# Side-chain variants of an antibody Fv against a Phreatobacter phosphopantetheine-binding protein

A surface that mixes hydrophobic and charged side chains poses a chemical problem: a binder has to cover the former without stripping water from the latter and leaving them unpaired. The site considered here, on a phosphopantetheine-binding protein from Phreatobacter, is such a surface, with methionine, leucine and tyrosine lying among acidic residues on helices and loops.

Target sequence: MTDTASAFGDDQLTRDLVEVIAKEGMVDLNGVGPDTTLESLNIASVDYMMILAAIEEKFQVYVPMDESLAQVKDVGGLIAVLKEHIQKAQQA

Starting Fv: VH: EVQLVQSGAEVKKPGSSVKVSCKASGYTFTKGSMHWVRQAPGQGLEWIGEIDPEDGETNYNQKFKDRATLTVDKSTSTAYMELSSLRSEDTAVYYCARVFGFGGFKVPFDIWGQGTLVTVSS VL: DIQMTQSPSSVSASVGDRVTITCKASQGIDIHLAWYQQKPGKSPKLLIVAANRFQSGVPSRFSDSGSGTDFTLTISSLQPEDFATYFCQQYESTPWTFGGGTKVEIK

The predicted pose of the binder on its target:
Amino acid sequence: MTDTASAFGDDQLTRDLVEVIAKEGMVDLNGVGPDTTLESLNIASVDYMMILAAIEEKFQVYVPMDESLAQVKDVGGLIAVLKEHIQKAQQA
Amino acid sequence: EVQLVQSGAEVKKPGSSVKVSCKASGYTFTKGSMHWVRQAPGQGLEWIGEIDPEDGETNYNQKFKDRATLTVDKSTSTAYMELSSLRSEDTAVYYCARVFGFGGFKVPFDIWGQGTLVTVSS
Amino acid sequence: DIQMTQSPSSVSASVGDRVTITCKASQGIDIHLAWYQQKPGKSPKLLIVAANRFQSGVPSRFSDSGSGTDFTLTISSLQPEDFATYFCQQYESTPWTFGGGTKVEIK
């Protein structure tokens, strides 16, 4: 039996990202999993920009508009792309 | 690799029609909308219209609605733009370009075709 | 239709100069503005979308600002590869419309 002890993972970075998405996206992520589509959350265009801006401020990173974002379909994918950029910036 | 590859240059007479193709590769064709934009020599850019490749729904710039027809062929991942009743003023490079989004967010024209020169001369 | 007024129409500049291009919308477009770079004989290239969202590989010397109706693109220190024509474009409502372009030329 595979147990998903948390919907998105139990590391601090994942928890921080979920919190920003929920706050700036004006959405309750309780009961939402990594396979939940972004479209189903009904987050407005402007609120996605607020999410990205909040992440950039909090983690002192920049998230480019490239194909990695274009291929994102679900919450898990968005978190993965954001984590990759943050981890790259912290290692540099 | 995401690419939009357009058909070759055309020379047309006034009053005729042209049909430009735009073959997409490297992404799921129904993910994102396909737009058409033209540029007369030495001029700015002009939006012709858009088509949703999933259901074929179109939205045209009013300037072109009586002459332009946008279609898609999902089986070949190819979009088409047909422009009828050609005039010399229609001489331009015609581009297809992708718009993608995730959730409620859009990124306009992140990938462009190489352009197709259409020359209308008598 | 939303008209986009871009100025200047051209600028002659030297390598190292600061260049500012402005774009005004005839009505509010929120953050829904994009900037493109076009070199002769090439397709336009998306640089920036939605108030400072940069495409991958766009140099840090490029920045933009604005919301609502007034927008600017700034190149802080012009490089040889930046000589091109720049366009703004609104995507708030159809028909999507472009500014008239700004040709940045070597002085």
């Amino acid at each position: 039996m595979t147990d998903t002890a948390s919907a998105f993972g139990d590391d601090q970075l994942t928890r921080d990202l979920v919190e920003v998405i929920a706050k700036e996206g004006m959405v309750d992520l309780n009961g939402v999993g990594p396979d939940t589509t972004l479209e189903s959350l009904n987050i407005a265009s402007v609120d996605y920009m607020m999410i990205l801006a909040a992440i950039e401020e909090k983690f002192q990173v920049y998230v480019p508009m490239d194909e990695s974002l274009a291929q994102v379909k679900d919450v898990g994918g968005l978190i993965a792309v954001l984590k990759e950029h943050i981890q790259k910036a912290q290692q540099a | 690799e995401v690419q939009l590859v357009q058909s070759g240059a055309e020379v047309k007479k006034p009053g005729s029609s042209v049909k430009v193709s735009c073959k997409a590769s490297g992404y799921t064709f129904t993910k994102g909308s396909m737009h058409w934009v033209r540029q007369a020599p030495g001029q700015g850019l002009e939006w012709i219209g858009e088509i949703d490749p999933e259901d074929g729904e179109t939205n045209y710039n009013q300037k072109f609605k009586d002459r332009a027809t946008l279609t898609v062929d999902k089986s070949t991942s190819t979009a088409y733009m047909e422009l009828s009743s050609l005039r010399s003023e229609d001489t331009a490079v015609y581009y297809c370009a992708r718009v993608f989004g995730f959730g409620g967010f859009k990124v306009p024209f992140d990938i462009w075709g190489q352009g197709t020169l259409v020359t209308v001369s008598s | 239709d939303i008209q986009m007024t871009q100025s200047p129409s051209s600028v002659s500049a030297s390598v190292g100069d600061r260049v500012t291009i402005t774009c005004k919308a005839s009505q509010g477009i929120d953050i829904h503005l994009a900037w493109y770079q076009q070199k002769p004989g090439k397709s336009p290239k998306l640089l920036i979308v939605a108030a400072n969202r940069f495409q991958s590989g766009v140099p840090s010397r490029f920045s933009d600002s604005g919301s609502g109706t007034d927008f600017t693109l700034t190149i802080s220190s012009l490089q040889p590869e930046d000589f091109a024509t720049y366009f703004c474009q609104q995507y708030e409502s159809t028909p999507w419309t472009f500014g008239g372009g700004t040709k940045v030329e070597i002085k």

All structures are computational predictions, and all outcomes are calculated at the modelled interface rather than measured. Numbering is sequential along each chain and follows no antibody scheme. Binder residues are marked HC (heavy chain) or LC (light chain), and unmarked residues belong to the target. Each round modifies the baseline, the best design so far, and is compared with it.

## Round 1: HC F105Y

HC F105Y, in CDR-H3, scores below the starting design. The phenylalanine lies against Y48, M49 and M65, whereas the tyrosine variant cannot be placed reliably on the target. The added hydroxyl may be costly to bury among these largely nonpolar neighbours.

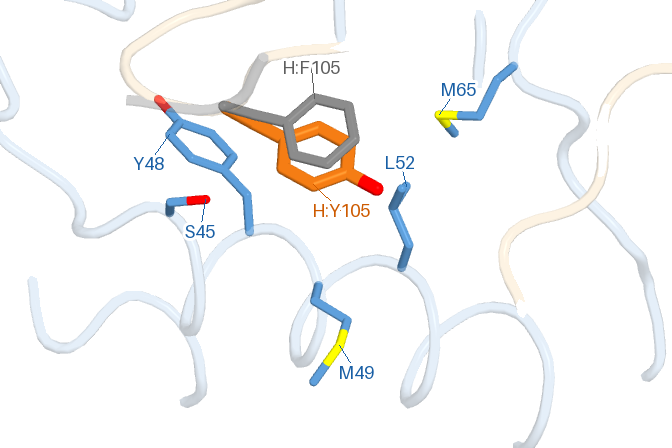
HC F105Y with S45, Y48, M49, L52 and M65, showing the old side chain in gray, the new one in orange and target residues in blue. Here and below, any dashes link polar atoms that lie close in one sampled model; the discussion ignores those that don't recur across predictions.

## Round 2: HC G104L and LC F54L

Predicted binding is stronger with HC G104L and LC F54L, and both enter the baseline. In CDR-H3, a glycine that only grazes the target becomes a leucine resting against L38 and Y48. In CDR-L2, LC L54 keeps a backbone hydrogen bond to Y62 but loses the packing there and a backbone hydrogen bond with M65.

The pose shifts, bringing HC F105 against L69 and taking HC F102 away from L38 and Y48. Leucine may cover that patch better, although neither substitution is tested alone.

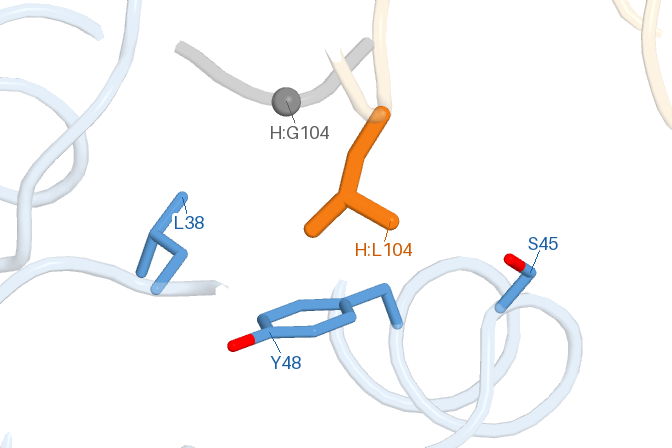
HC G104L with L38, S45 and Y48, the earlier binder superimposed on the new pose.

## Round 3: HC G101P/F105L

The CDR-H3 pair HC G101P/F105L is computed to be unfavorable. In the baseline, HC G101 skims A70 and Q71, while HC F105 nestles among Y48, M49, L52, M65, L69, V72 and L78. The variant has no dependable binding geometry. Proline may restrict the loop, leucine may underfill the pocket, or both.

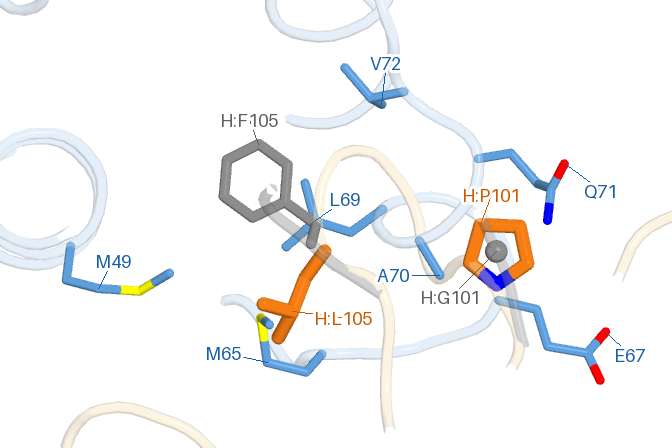
HC G101P/F105L overlaid on the baseline pose, with M49, M65, L69, A70 and Q71.

## Round 4: HC G101D

HC G101D alone makes predicted binding far weaker. The glycine's marginal contacts with A70 and Q71 do not explain so large a loss, and the variant's placement is uncertain. The loop may need glycine's small size or backbone freedom.

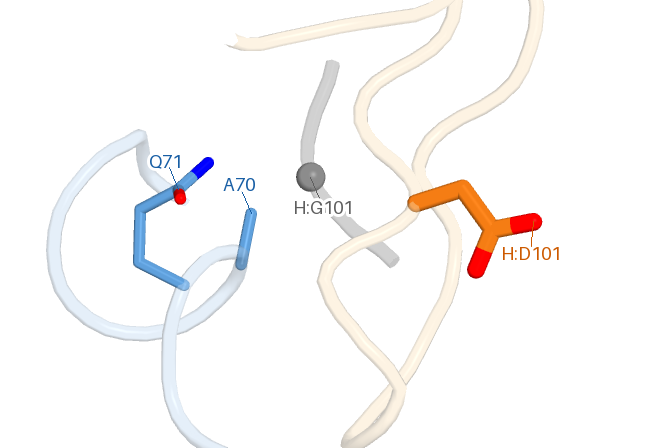
HC G101D overlaid on the baseline pose, beside A70 and Q71.

## Round 5: HC F105G and LC V49I

Combining HC F105G with LC V49I is predicted to destabilize the complex severely. Glycine removes the ring from the hydrophobic pocket, and isoleucine enlarges a framework residue that touches M65. Loss of the ring is the likelier cause, but the substitutions are not separated and the model yields no trustworthy arrangement.

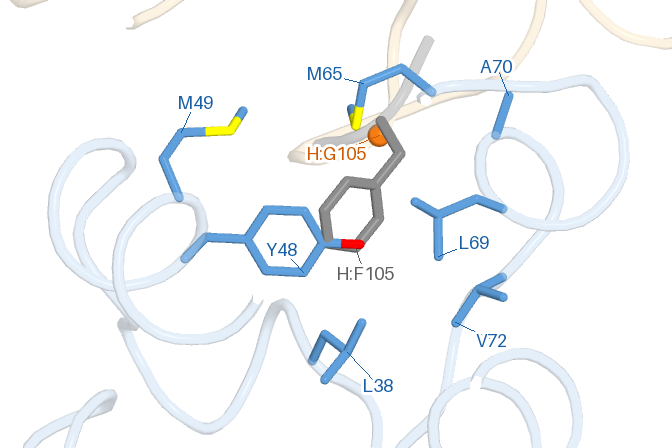
HC F105G with L38, Y48, M49, M65 and L69.

## Round 6: HC F100L/L104D

HC F100L/L104D, both in CDR-H3, scores below the baseline. HC L100 meets D66 and A70 where phenylalanine meets E67 and Q71, and HC D104 gives up the packing against L38 and Y48. As the pose shifts, HC F105 loses L69 and L78, and HC K31 approaches the like-charged K73. A carboxylate plausibly suits the hydrophobic patch poorly, though either substitution could contribute.

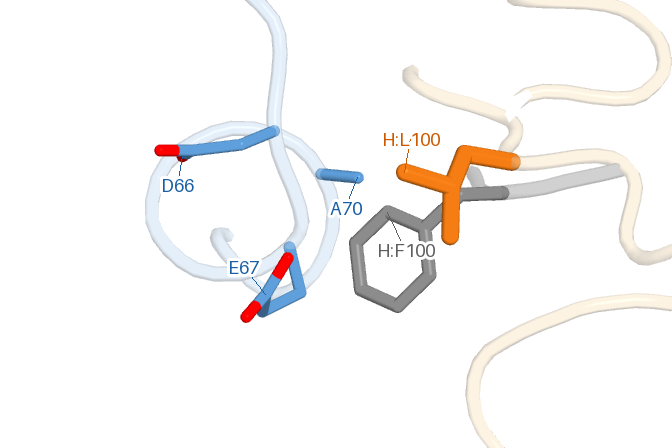
HC F100L with D66, E67 and A70, the earlier binder superimposed on the new pose.

## Round 7: HC F100Y/F105Y

Predicted binding is much weaker with HC F100Y/F105Y. The rings beside E67 and Q71 and within the hydrophobic pocket each gain a hydroxyl, and the new contacts cannot be assigned with confidence. The result agrees with round 1, leaving the share of HC F100Y unknown.

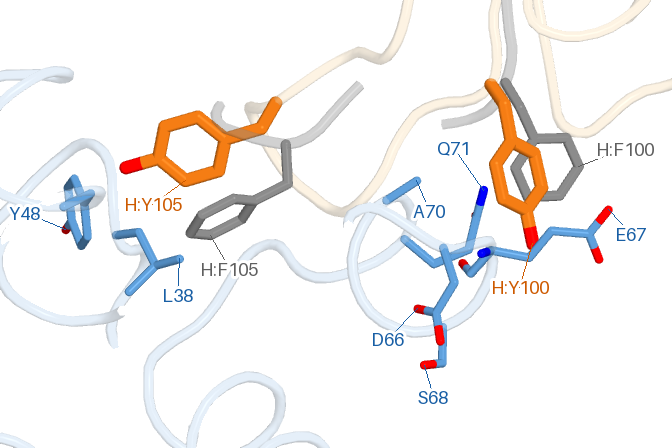
HC F100Y/F105Y overlaid on the baseline pose, with L38, Y48, E67, A70 and Q71.

## Round 8: LC D30Q/H32R

In CDR-L1, LC D30Q/H32R is computed to be unfavorable. LC Q30 hydrogen-bonds to the side chain and backbone of S45, which the aspartate scarcely reaches, while LC R32 loses the histidine's bond to that serine. These contacts do not readily explain the decline, and they show that new hydrogen bonds need not improve a design.

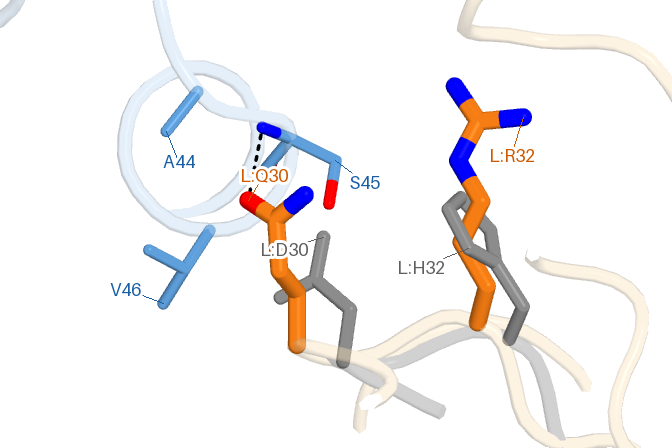
LC D30Q/H32R with A44, S45 and V46.

## Round 9: HC L104W and LC R53Y

HC L104W with LC R53Y scores far below the baseline. LC R53, in CDR-L2, forms a salt bridge with E56, hydrogen-bonds to the V63 backbone and lies along L52, Y62 and M65. Tyrosine cannot supply its charge, and tryptophan may be too bulky beside L38 and Y48. Both explanations are tentative, since the variant's position is unresolved.

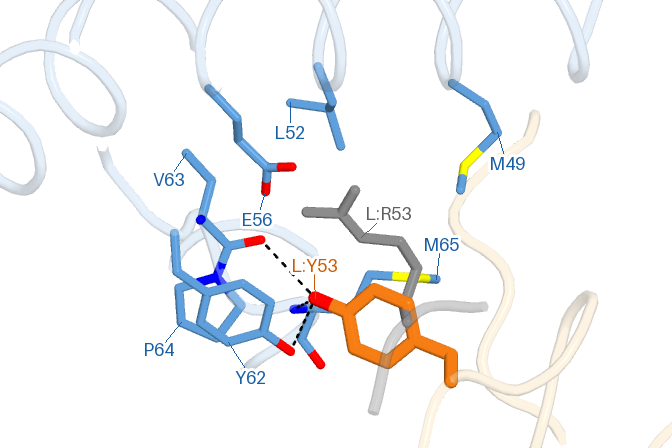
LC R53Y with L52, E56, Y62, V63 and M65.

## Round 10: HC L104I

HC L104I is predicted to stabilize the complex and is carried forward. Isoleucine contacts L38 and Y48 just as leucine does, so a change of partners does not account for the gain. Branching at the β-carbon may fit the patch more closely or steady the loop.

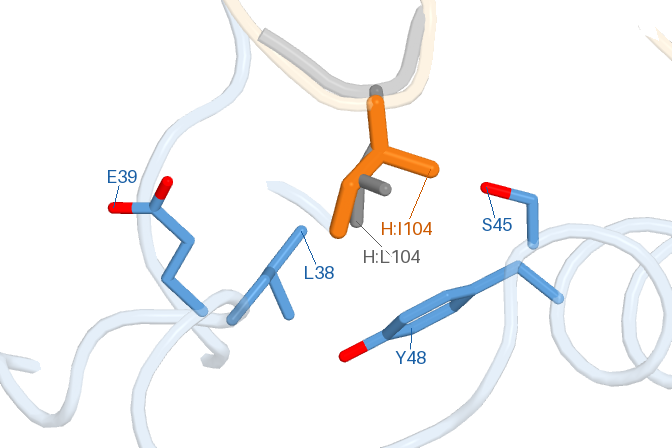
HC L104I with L38, E39, S45 and Y48.

## Round 11: LC H32S/R53M

LC H32S/R53M is computed to be strongly unfavorable. Serine shortens a side chain that hydrogen-bonds to S45. Methionine resembles the nonpolar stem of arginine, but its side chain cannot pair with E56 or donate a hydrogen bond to V63. No reliable complex emerges. Together with round 9, this suggests that the arginine's polar end matters, although neither round isolates it.

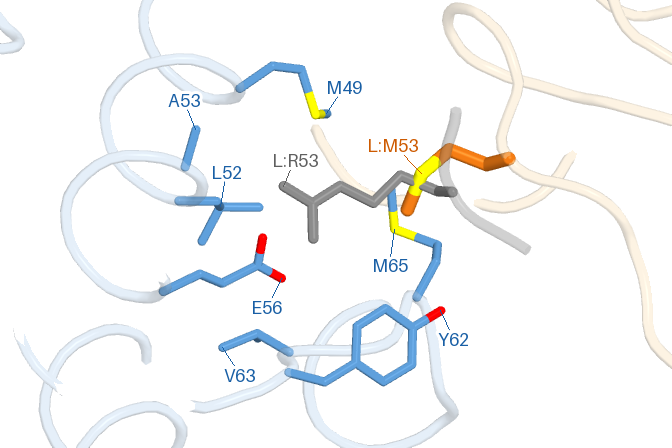
LC R53M with M49, L52, E56, V63 and M65.

## Round 12: HC F100L/F102P

With HC F100L/F102P, predicted binding is far stronger, and this variant becomes the baseline. HC L100 retains E67 and A70 and exchanges Q71 for D66. HC P102, like the phenylalanine it replaces, has little contact with the target. Elsewhere, HC R98 gains packing against E67, and the hydrogen bond to S45 passes from LC H32 to LC D30.

These modest changes do not explain the size of the gain. Proline may preorganize CDR-H3, but the credit belongs to the pair.

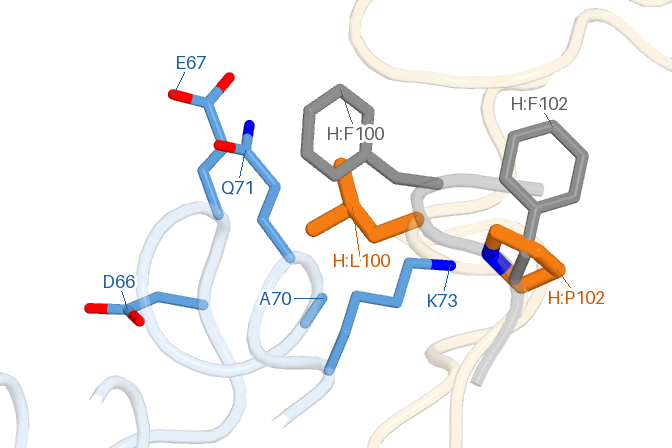
HC F100L/F102P with D66, E67, A70, Q71 and K73.

## Round 13: HC V107Y and LC A50F

HC V107Y in CDR-H3 and LC A50F in CDR-L2 are together predicted to destabilize the complex greatly. Both larger residues add contacts: the tyrosine keeps M65 and reaches A70, hydrogen-bonding to its backbone, while the phenylalanine keeps M49 and adds M65. However, HC F105 loses L52 and L78, and LC A51 loses M49. The extra bulk may keep HC F105 from seating fully.

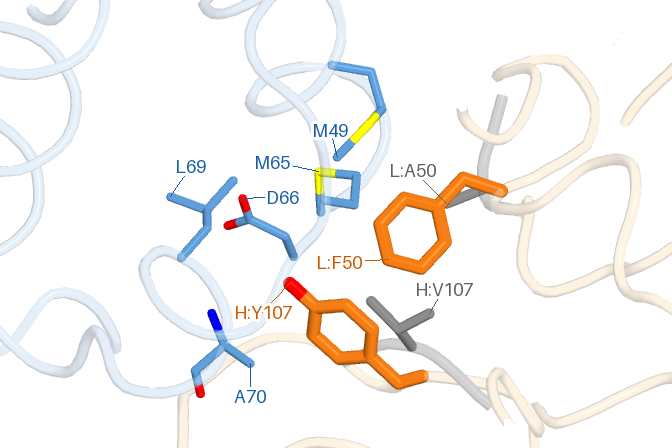
HC V107Y and LC A50F with M49, M65, D66, L69 and A70.

## Round 14: HC V107T and LC I31M

The variant carrying HC V107T and LC I31M scores below the baseline. Threonine, similar in size to valine but polar, nearly loses contact with M65. In CDR-L1, methionine retains only V46 where isoleucine also covers S45 and M49. The LC D30 hydrogen bond to S45 and the packing of HC R98 against E67 disappear too. Poorer coverage of the target's methionines is a plausible cause.

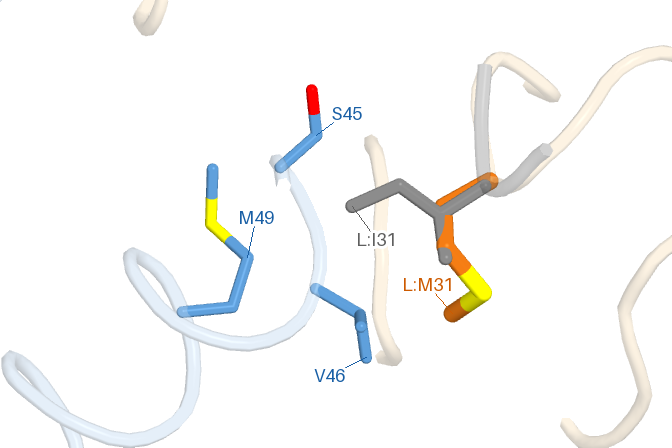
LC I31M with S45, V46 and M49.

## Round 15: HC L100F/F105L

HC L100F/F105L leaves predicted binding far weaker. The restored HC F100 touches E67 and A70 but not D66, and HC L105 only brushes the pocket that phenylalanine fills. An underfilled pocket probably contributes, though the partial reversal of round 12 may also carry a cost.

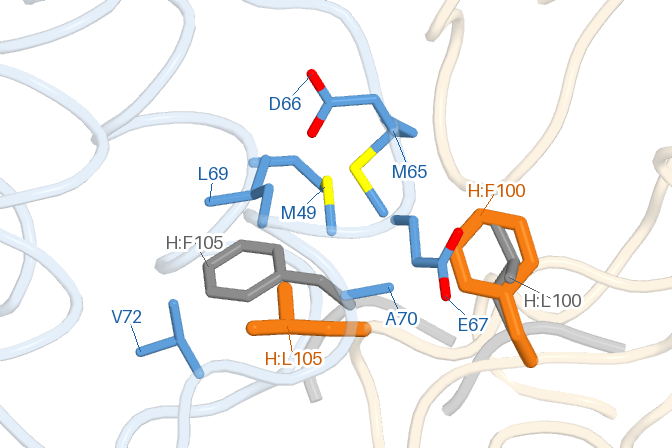
HC L100F/F105L with M49, M65, D66, E67, L69 and A70.

## Round 16: HC R98K/F105L

HC R98K/F105L is computed to be highly unfavorable. At the base of CDR-H3, lysine preserves the positive charge but loses the salt bridge to E67 and makes no persistent target contact. HC L105 holds Y48 and M65 but loses M49, L52, L69 and L78. Both substitutions look conservative, yet each removes interactions that could matter.

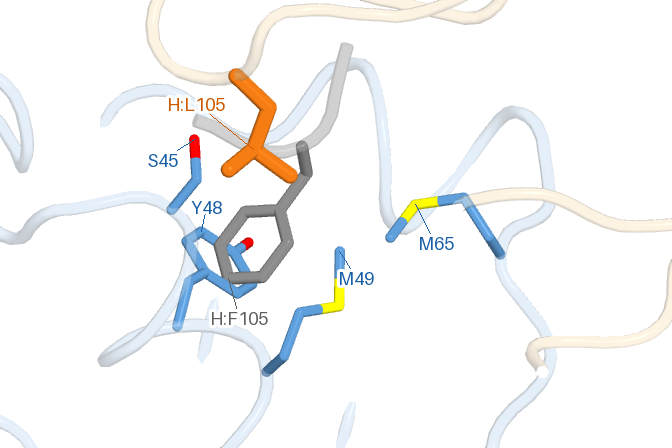
HC F105L with S45, Y48, M49 and M65, the earlier binder superimposed on the new pose.

## Round 17: HC G101I

HC G101I scores far below the baseline. Glycine lightly touches A70, whereas isoleucine finds no lasting partner. Nearby, HC G103 and HC I104 gain backbone hydrogen bonds with A70 and V72, but packing is lost between HC R98 and E67, LC I31 and V46, and LC A50 and M49. Since aspartate also fares badly here, altered loop geometry is a likelier cause than side-chain polarity.

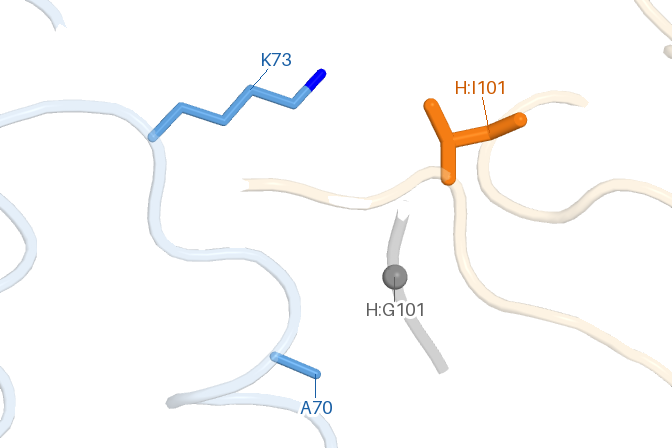
HC G101I with A70 and K73.

## The design with HC F100L/F102P/G104I and LC F54L

The best design is that of round 12, which incorporates the changes retained from rounds 2 and 10. It scores far above the starting Fv, and its interface is predicted with confidence.

Final Fv: VH: EVQLVQSGAEVKKPGSSVKVSCKASGYTFTKGSMHWVRQAPGQGLEWIGEIDPEDGETNYNQKFKDRATLTVDKSTSTAYMELSSLRSEDTAVYYCARVLGPGIFKVPFDIWGQGTLVTVSS VL: DIQMTQSPSSVSASVGDRVTITCKASQGIDIHLAWYQQKPGKSPKLLIVAANRLQSGVPSRFSDSGSGTDFTLTISSLQPEDFATYFCQQYESTPWTFGGGTKVEIK

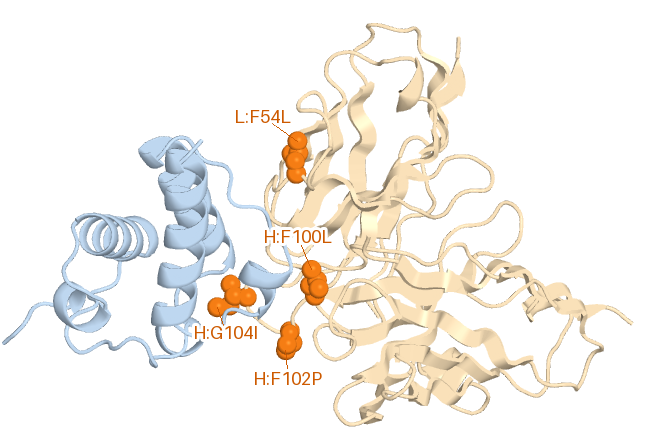
The whole final complex, with the target in pale blue, the binder in pale orange and the side chains that differ from the start as orange spheres.

## What the predictions favor at this site

The predictions favor a hydrophobic centre built on phenylalanine at HC 105, which contacts Y48, M49, L52, M65, L69 and L78. Tyrosine alone is unfavorable there, as is every tested combination containing leucine or glycine. Around the ring, the preferred design uses aliphatic side chains: HC I104, which outscores leucine, on L38 and Y48; HC V107 and LC V49 on M65; and LC I31, LC A50 and LC A51 on M49.

For the acidic residues, the favored partners are arginines, with HC R98 pairing with E67 and LC R53 with E56, although replacements are tested only alongside other substitutions. Hydrogen bonds from LC D30 to S45 and from the LC L54 backbone to Y62 add to the polar contacts.

The shape of CDR-H3 also appears to matter. The models favor glycine at HC 101, flanked by HC L100 and HC P102 taken together. They argue against adding a side chain at HC 101 or altering the ring at HC 105 and, on the less direct evidence of paired substitutions, against removing either arginine, placing polar groups on the hydrophobic patches or crowding M49 and M65 with further aromatic rings.